Nanobody replacements against a bacterial YokE-like PH domain-containing protein

The target, YokE-like PH domain-containing protein: MKFKVYDLNTINQAKAELGFNPNSLNLTVFLGPGNTAAMISYLTMFARDYYNLSFEQNGLLLIKRSKATNKLIKEDYTFIPNEEIQSIQFKSGLLMHRLFVTDRSGKRTIFRTSRFWLGIPWQAQSVKQVADSYGRQ

The starting nanobody binder, numbered sequentially along its chain: QVQLVESGGGLVQPGGSLRLSCAASGSVPSFYLMGWYRQAPGEQRESVASMNRRGKAYYADSVKGRFTISRDNAKNTVALQMNSLKPEDTAVYYCHAQQQPDGTLWFYWGQGTQVTVSS

Folding the sequences together gives this model.
Amino acid sequence: MKFKVYDLNTINQAKAELGFNPNSLNLTVFLGPGNTAAMISYLTMFARDYYNLSFEQNGLLLIKRSKATNKLIKEDYTFIPNEEIQSIQFKSGLLMHRLFVTDRSGKRTIFRTSRFWLGIPWQAQSVKQVADSYGRQ
Amino acid sequence: QVQLVESGGGLVQPGGSLRLSCAASGSVPSFYLMGWYRQAPGEQRESVASMNRRGKAYYADSVKGRFTISRDNAKNTVALQMNSLKPEDTAVYYCHAQQQPDGTLWFYWGQGTQVTVSS
């Protein structure tokens, strides 16, 4: 039940209902808290916002996940059109990887992800494809 | 620093043809991808056609068989031959390019050129 929230069929159905390509590449990512108070303690690790990020032909689609159920909240999605993107860069790390999305104003959003995600068997292949596309050092 | 400049837009009758051209100027890198997007009034901007530097072309379904993209890597130019134009092709057409140095993908856009298909 809750573990099925990461099934590709579930994700792709949500994308199709929003009018996006159900076969586009998916990546499970998170953002840390965005304010100064959350930077102080280990509680910032538990304040993470989790998303499904998909690479659409015309931009990036982010669908937020419920903190309570991990279900995709289709009404809480963001689409970042390609014309608003200045650059995308993937950086590998020891435990976590980073996807940097820089908009036209120079603002950077840093999404974090991992190759290994319990209950998400497709995640490792997605990370590999993203690294191959955006991560050459 | 890098500027993409479109040309060739205009007014044409249905069934007619236009050729769009885009030239890059400034400190021009070797682009990973060059192509065309369009945006009609009240619509989202959509990809029309693109070509990687090895010559592989990609087309939106709505233009396949009617539009042909071509690219000159030495001159950093891309062109779009648009045949059998329909009123539904009326839009601002934007040149688009992507550069990928050191694993970072950089996006570039032209200012757009108007294409109007009307009787």

All structures and outcomes here are computed predictions, judged at the binding interface rather than measured.

The first trial evaluates tyrosine in place of Gly103 and threonine in place of Phe107, both in the binder's CDR3, and predicts a far looser binder than the starting design. Gly103 only grazes the target near Phe90 and Tyr134, whereas Phe107 lies against Asn82, Ile85, Gln86 and Ile88 and pairs its backbone with Gln86. The variant cannot be placed reliably, and either crowding at 103 or the missing ring at 107 could be responsible.

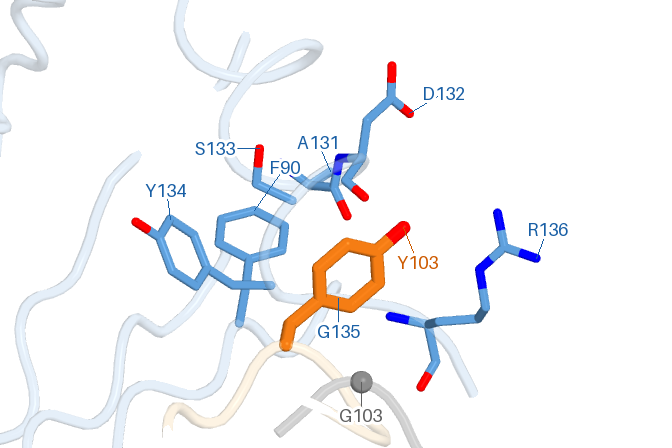
Tyrosine in place of Gly103, overlaid on the earlier pose near target Phe90 and Tyr134, with the old side chain gray, the new one orange and target residues blue. Throughout, dashed lines are the polar contacts of just the one model drawn; the text goes by what most predictions agree on, which may be fewer bonds.

Following valine in place of Gly103 alone, the target is expected to be bound far worse than by the running best. Again no dependable pose emerges. Valine branches right beside the backbone, which probably suits neither this turn of CDR3 nor the space between the target's strand and helix.

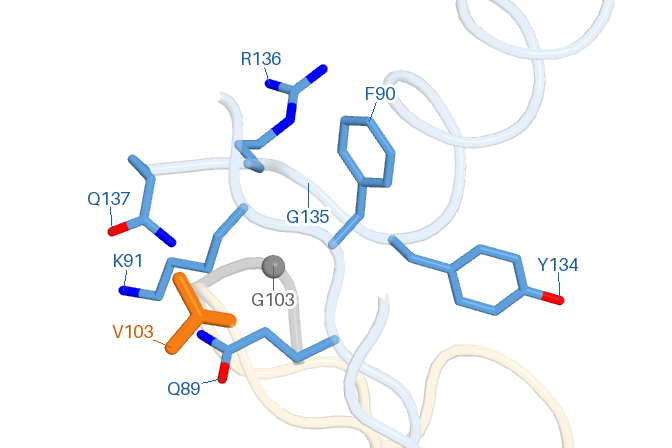
Valine in place of Gly103, overlaid on the earlier pose near target Phe90, Tyr134 and Gly135.

The model says isoleucine in place of Pro101, glutamine in place of Gly103 and phenylalanine in place of Trp106 together strengthen the interface. Gln103 forms backbone hydrogen bonds with the target's Phe90 and Tyr134 and rests against Gly135, plausibly because an unbranched chain fits here. Phe106 keeps target Ser87 but gives up Gln86, position 101 stays off the interface, and binder Thr104 loses its hydrogen bond to Gln89. The credit cannot be divided, and all three replacements enter the running best.

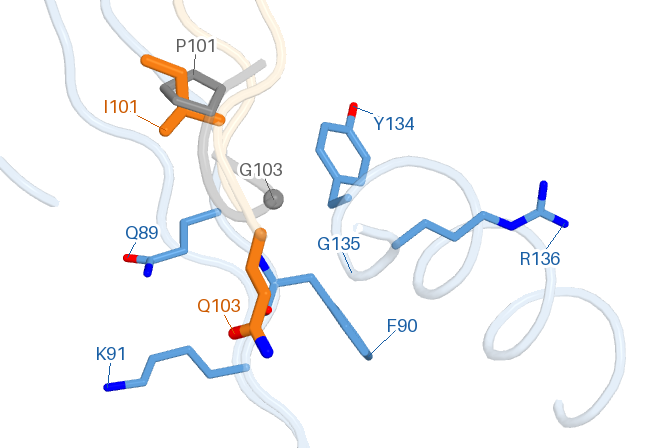
Glutamine in place of Gly103 and isoleucine in place of Pro101, with target Phe90, Tyr134 and Gly135.

The variant with arginine in place of Phe106 is set against the running best, and its predicted binding is far inferior. Phe106 covers Ser87 on the target's strand, and with arginine the pose becomes uncertain. Since tryptophan and phenylalanine both serve, the site seems to prefer an aromatic face to a flexible, charged chain.

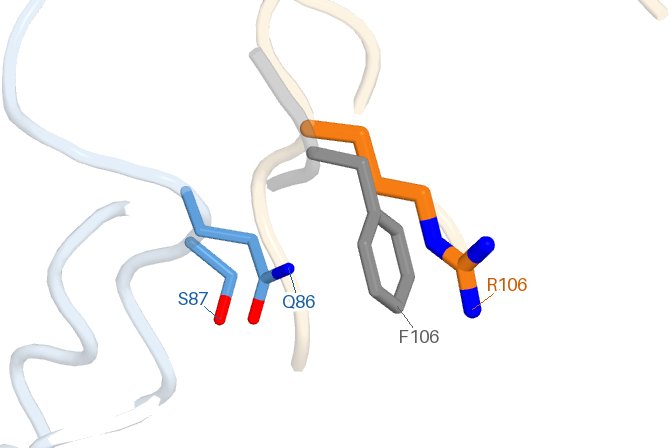
Arginine in place of Phe106, with target Gln86 and Ser87.

With asparagine in place of Tyr32 and leucine in place of Gln100, the binder may well bind more avidly, the model suggests. In CDR1, position 32 loses a faint touch on target Ser133. In CDR3, Gln100's hydrogen bonds to the backbone of Ser133 and Arg136 give way to leucine lying against Tyr134 and Gln137, and Thr104 regains its bond to Gln89. Covering the target's tyrosine may be worth more than exposed polar bonds, though neither replacement is isolated. Both are carried forward.

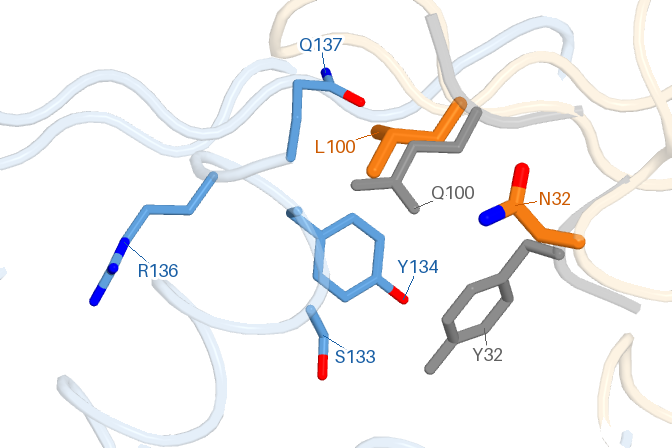
Leucine in place of Gln100 and asparagine in place of Tyr32, with target Ser133, Tyr134, Arg136 and Gln137.

Our calculations indicate that threonine in place of Tyr58, tryptophan in place of Gln103 and glutamine in place of Phe107 strongly disfavor complex formation. No trustworthy pose remains. Before, Tyr58 in CDR2 leans on target Gln57, Gln103 bonds to Phe90's backbone, and Phe107 meets Ile85 and Ile88. Removing those rings or adding bulk at 103 could each do harm.

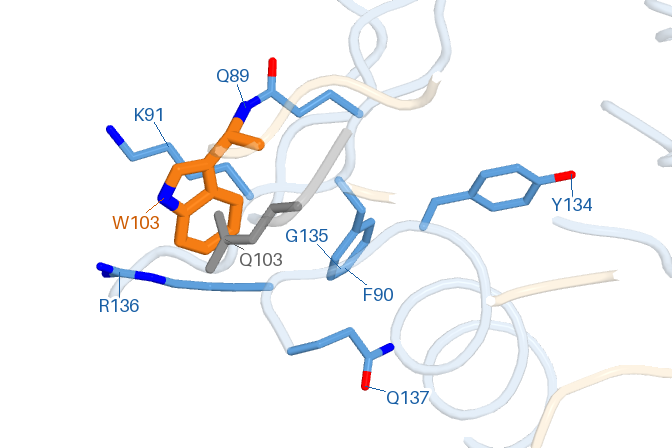
Tryptophan in place of Gln103, with target Phe90, Tyr134 and Gly135.

Next under evaluation is leucine in place of Phe31, and the result is a predicted tighter binder than the running best. Neither side chain at this CDR1 position holds a lasting contact with the target, so the contacts do not explain the gain. Leu31 joins the running best.

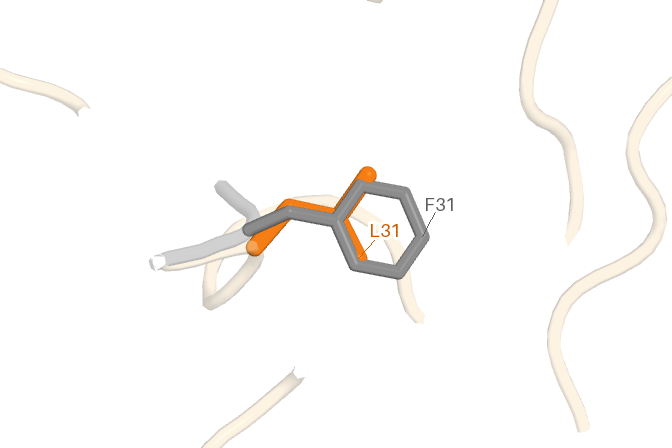
Leucine in place of Phe31, with no target residue near enough to draw.

Following serine in place of Pro29, phenylalanine in place of Arg54 and isoleucine in place of Ala57, the target should be bound about as well as before, by the model's estimate. Binder positions 29 and 57 stay clear of the target, while Phe54 in CDR2 just brushes target Gln137 and Leu100 picks up contact with it. These peripheral touches apparently add little, and the running best stands.

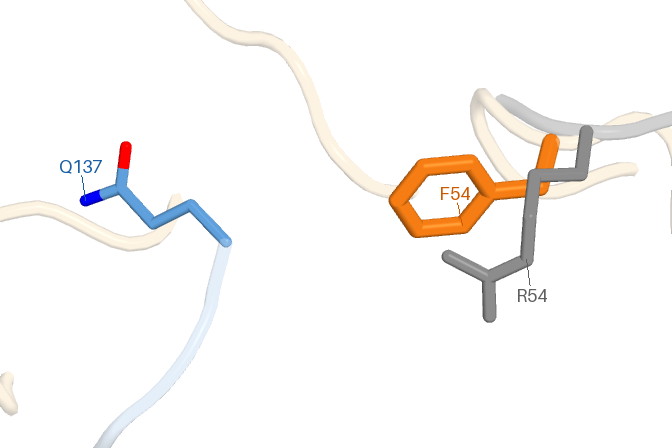
Phenylalanine in place of Arg54, with target Gln137.

The model says phenylalanine in place of Arg54 with tyrosine in place of Gln99 weakens the interface. Neither position engages the target before or after. Binder Tyr37 gains contact with Asn58 and Gln103 with Gly135, but Gln103 loses its backbone bond to Phe90, hinting at a shift in CDR3. Neither replacement is kept.

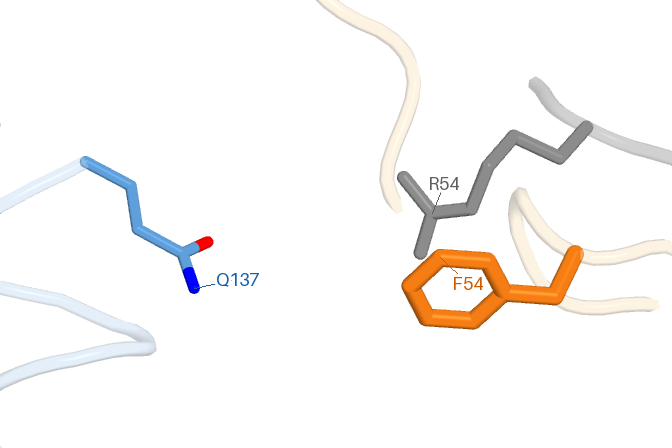
Phenylalanine in place of Arg54, shown beside target Gln137.

The variant with isoleucine in place of Val28 is compared with the running best, and its computed binding is practically indistinguishable. This is a conservative change in CDR1, away from the target with either residue, and Val28 stays.

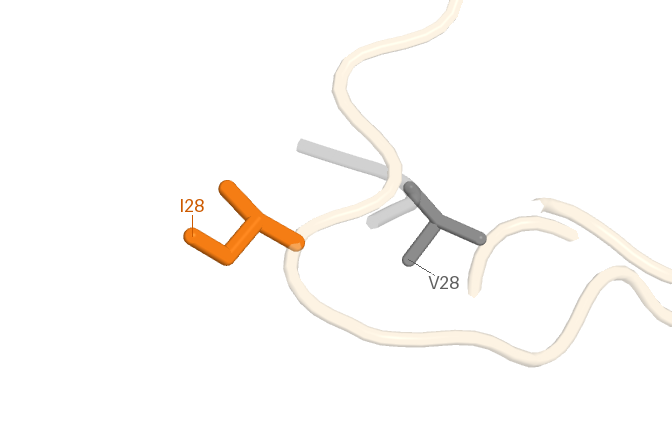
Isoleucine in place of Val28, with the old binder overlaid on the new pose and no target residue within drawing range.

With phenylalanine in place of Arg54, serine in place of Gln103 and tyrosine in place of Leu105, the binder is predicted to bind far less avidly. Phe54 remains off the target. Ser103 bonds to Gln89 and touches Gly135 but lets go of Phe90 and Tyr134. Tyr105 retains the backbone pairing with Ile88 and the contact with Tyr134, adding a bond to Ser133's backbone. Meanwhile binder Leu100 leaves Tyr134 and Tyr58 leaves Gln57, so the new polar bonds seem poor compensation for a disturbed fit.

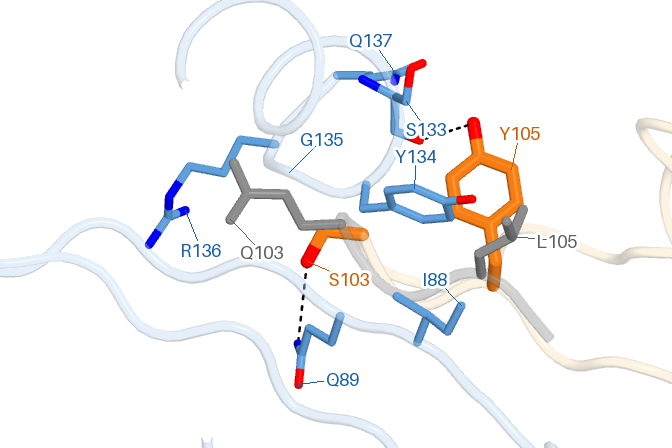
Tyrosine in place of Leu105 and serine in place of Gln103, with target Ile88, Gln89, Ser133 and Tyr134.

Our calculations indicate that tyrosine in place of Gln99, now alone, disfavors complex formation. Neither residue settles against the target, so the contacts offer no explanation. This replacement could, however, account for the earlier loss when it accompanied Phe54.

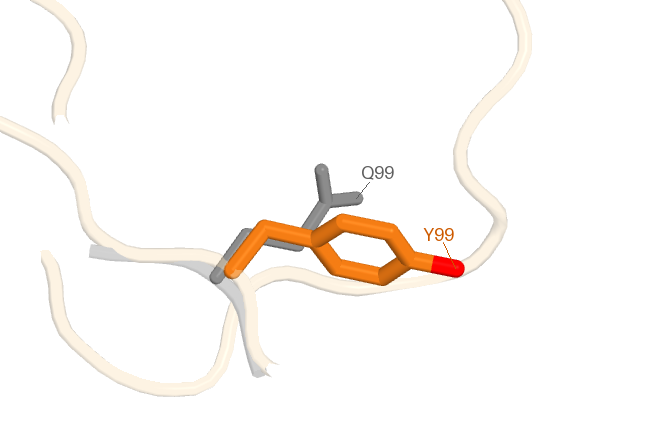
Tyrosine in place of Gln99, with no target residue close enough to show.

Valine in place of Leu105 is evaluated next, and gives about as tight a modelled binder as the running best. Valine preserves both the backbone bond to target Ile88 and the contact with Tyr134, and binder Phe107 gains a touch on Gln86. A smaller aliphatic group appears sufficient, but Leu105 is retained.

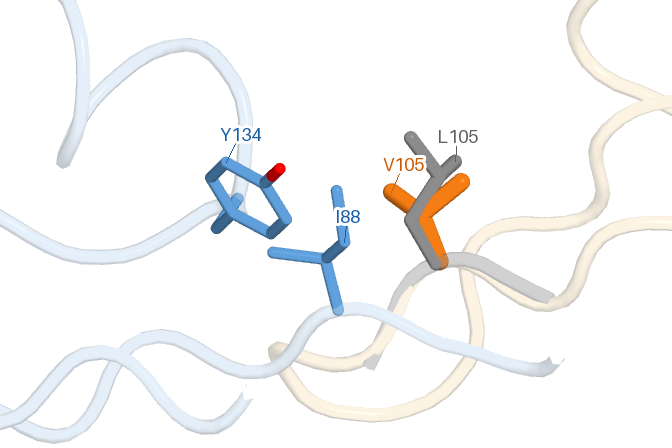
Valine in place of Leu105, with target Ile88 and Tyr134.

Following aspartate in place of Asn52 and phenylalanine in place of Arg54, the target is expected to be bound much as it is by the running best. Both CDR2 positions stay out of regular contact, and Leu100's added touch on target Gln137 brings no evident benefit. The running best is unchanged.

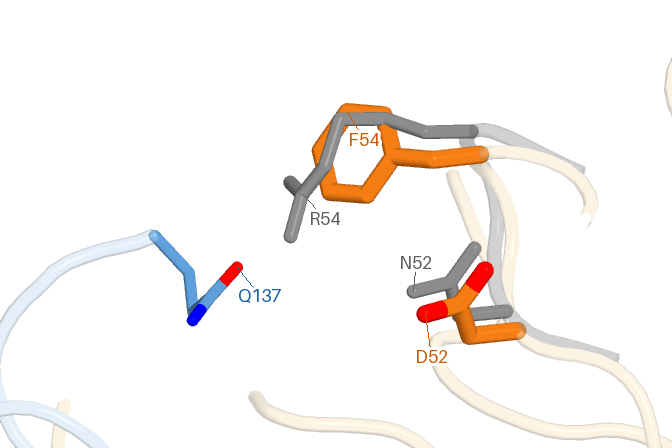
Phenylalanine in place of Arg54 and aspartate in place of Asn52, with target Gln137.

The model says aspartate in place of Asn52, lysine in place of Arg53, isoleucine in place of Ala57 and methionine in place of Gln103 strengthen the interface. Asp52 and Ile57 remain away from the target, and Lys53 only skims Gln137. Met103 keeps glutamine's backbone bond to Phe90 and its contact with Tyr134, and now also nestles against Phe90 and Gly135. A flexible, nonpolar chain between aromatic residues is a plausible source of the gain, though it is not tested alone. All four replacements are carried forward.

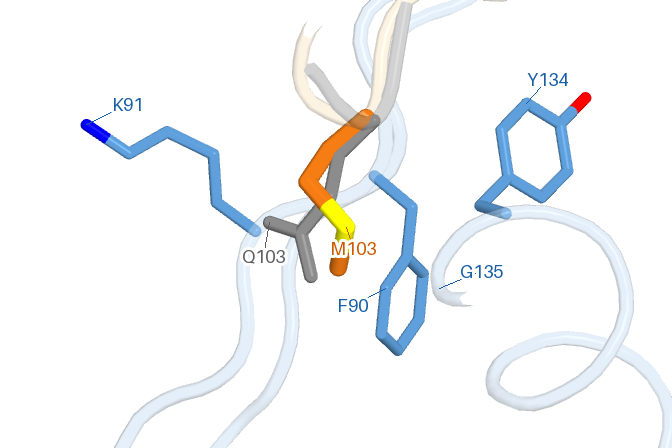
Methionine in place of Gln103, with target Phe90, Tyr134 and Gly135.

The variant with leucine in place of Arg54, arginine in place of Tyr58, isoleucine in place of Leu100 and alanine in place of Met103 is set against the running best, and its predicted binding is far inferior. Leu54 removes a positive charge near target Arg136, Arg58 adds a hydrogen bond to Gln57, and Ile100 still meets Tyr134. Ala103 keeps the backbone bond but loses methionine's packing against Phe90, Tyr134 and Gly135. That vacancy is the likeliest cause, although the other replacements may contribute.

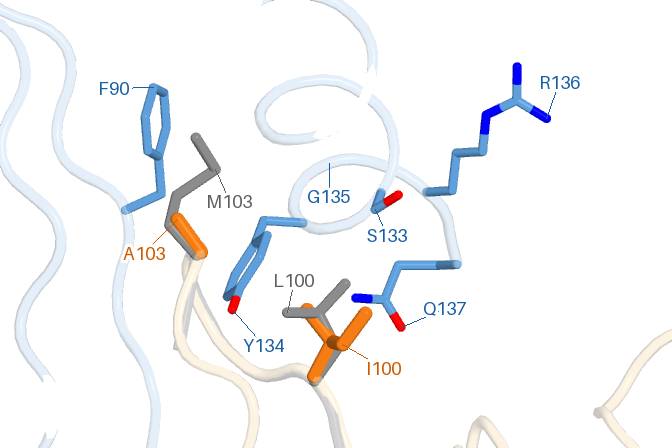
Alanine in place of Met103 and isoleucine in place of Leu100, with target Phe90, Tyr134 and Gly135.

With tryptophan in place of Leu105, the binder may well bind less avidly, according to the prediction. Like tyrosine before it, tryptophan keeps target Ile88 and Tyr134 and bonds to Ser133's backbone, but binder Met103 loses its backbone bond to Phe90. A large ring here probably nudges the neighboring turn out of position.

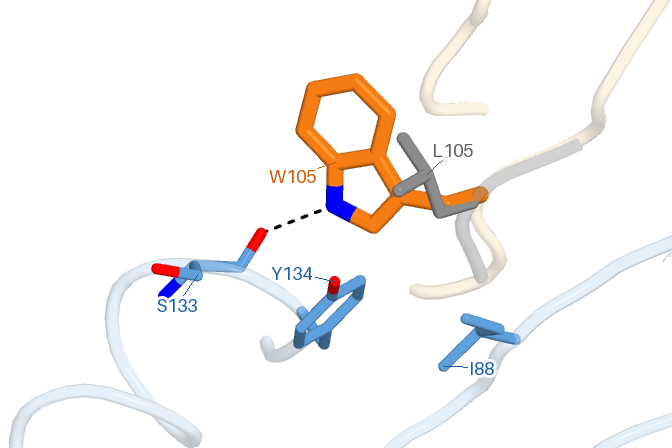
Tryptophan in place of Leu105, with target Ile88, Ser133 and Tyr134.

Our calculations indicate that tyrosine in place of Leu100 disfavors complex formation. Where leucine simply rests on target Tyr134, tyrosine contacts Tyr134 and Gly135 and hydrogen-bonds to their backbone. Met103 loses its hold on both, along with its bond to Phe90, suggesting that the two binder side chains compete for the same surface.

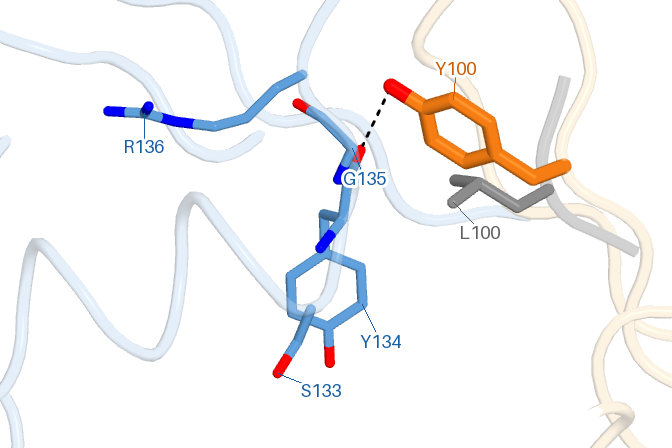
Tyrosine in place of Leu100, with target Tyr134 and Gly135.

The overall best comes from the trial that introduces Met103, and is predicted to bind far better than the start, with a confidently modelled interface. It carries Leu31, Asn32, Asp52, Lys53, Ile57, Leu100, Ile101, Met103 and Phe106.

Its sequence: QVQLVESGGGLVQPGGSLRLSCAASGSVPSLNLMGWYRQAPGEQRESVASMDKRGKIYYADSVKGRFTISRDNAKNTVALQMNSLKPEDTAVYYCHAQQLIDMTLFFYWGQGTQVTVSS

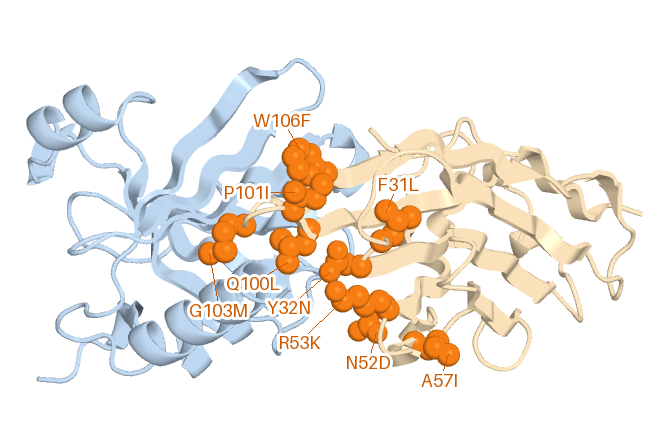
The whole final complex, with the target pale blue, the binder pale orange and side chains that differ from the start as orange spheres.

The predictions favor a CDR3 that pairs its backbone with the target's strand, binder positions 103, 105 and 107 meeting Phe90, Ile88 and Gln86, while nonpolar side chains gather around the helix residue Tyr134. That means leucine at 100, a long unbranched chain such as methionine at 103, and leucine or valine at 105. Alongside, the best design has Thr104 bonded to Gln89, an aromatic ring at 106 over Ser87, and Phe107 against Ile85 and Ile88. Its Tyr37, Arg45, Ser47, Tyr58 and Trp109 hold the target's Gln57, Asn58, Asn82 and Glu83, though none is tested alone. Leucine at 31 is favored for reasons the contacts do not show.

The predictions disfavor valine at 103, arginine at 106, tyrosine at 99 or 100, and large rings at 105. Large rings, serine or alanine at 103, and polar residues at 107, also fare badly, but only in combination with other replacements. Above all, an extra hydrogen bond seems not to pay when it costs position 103 its seat against Phe90 and Tyr134.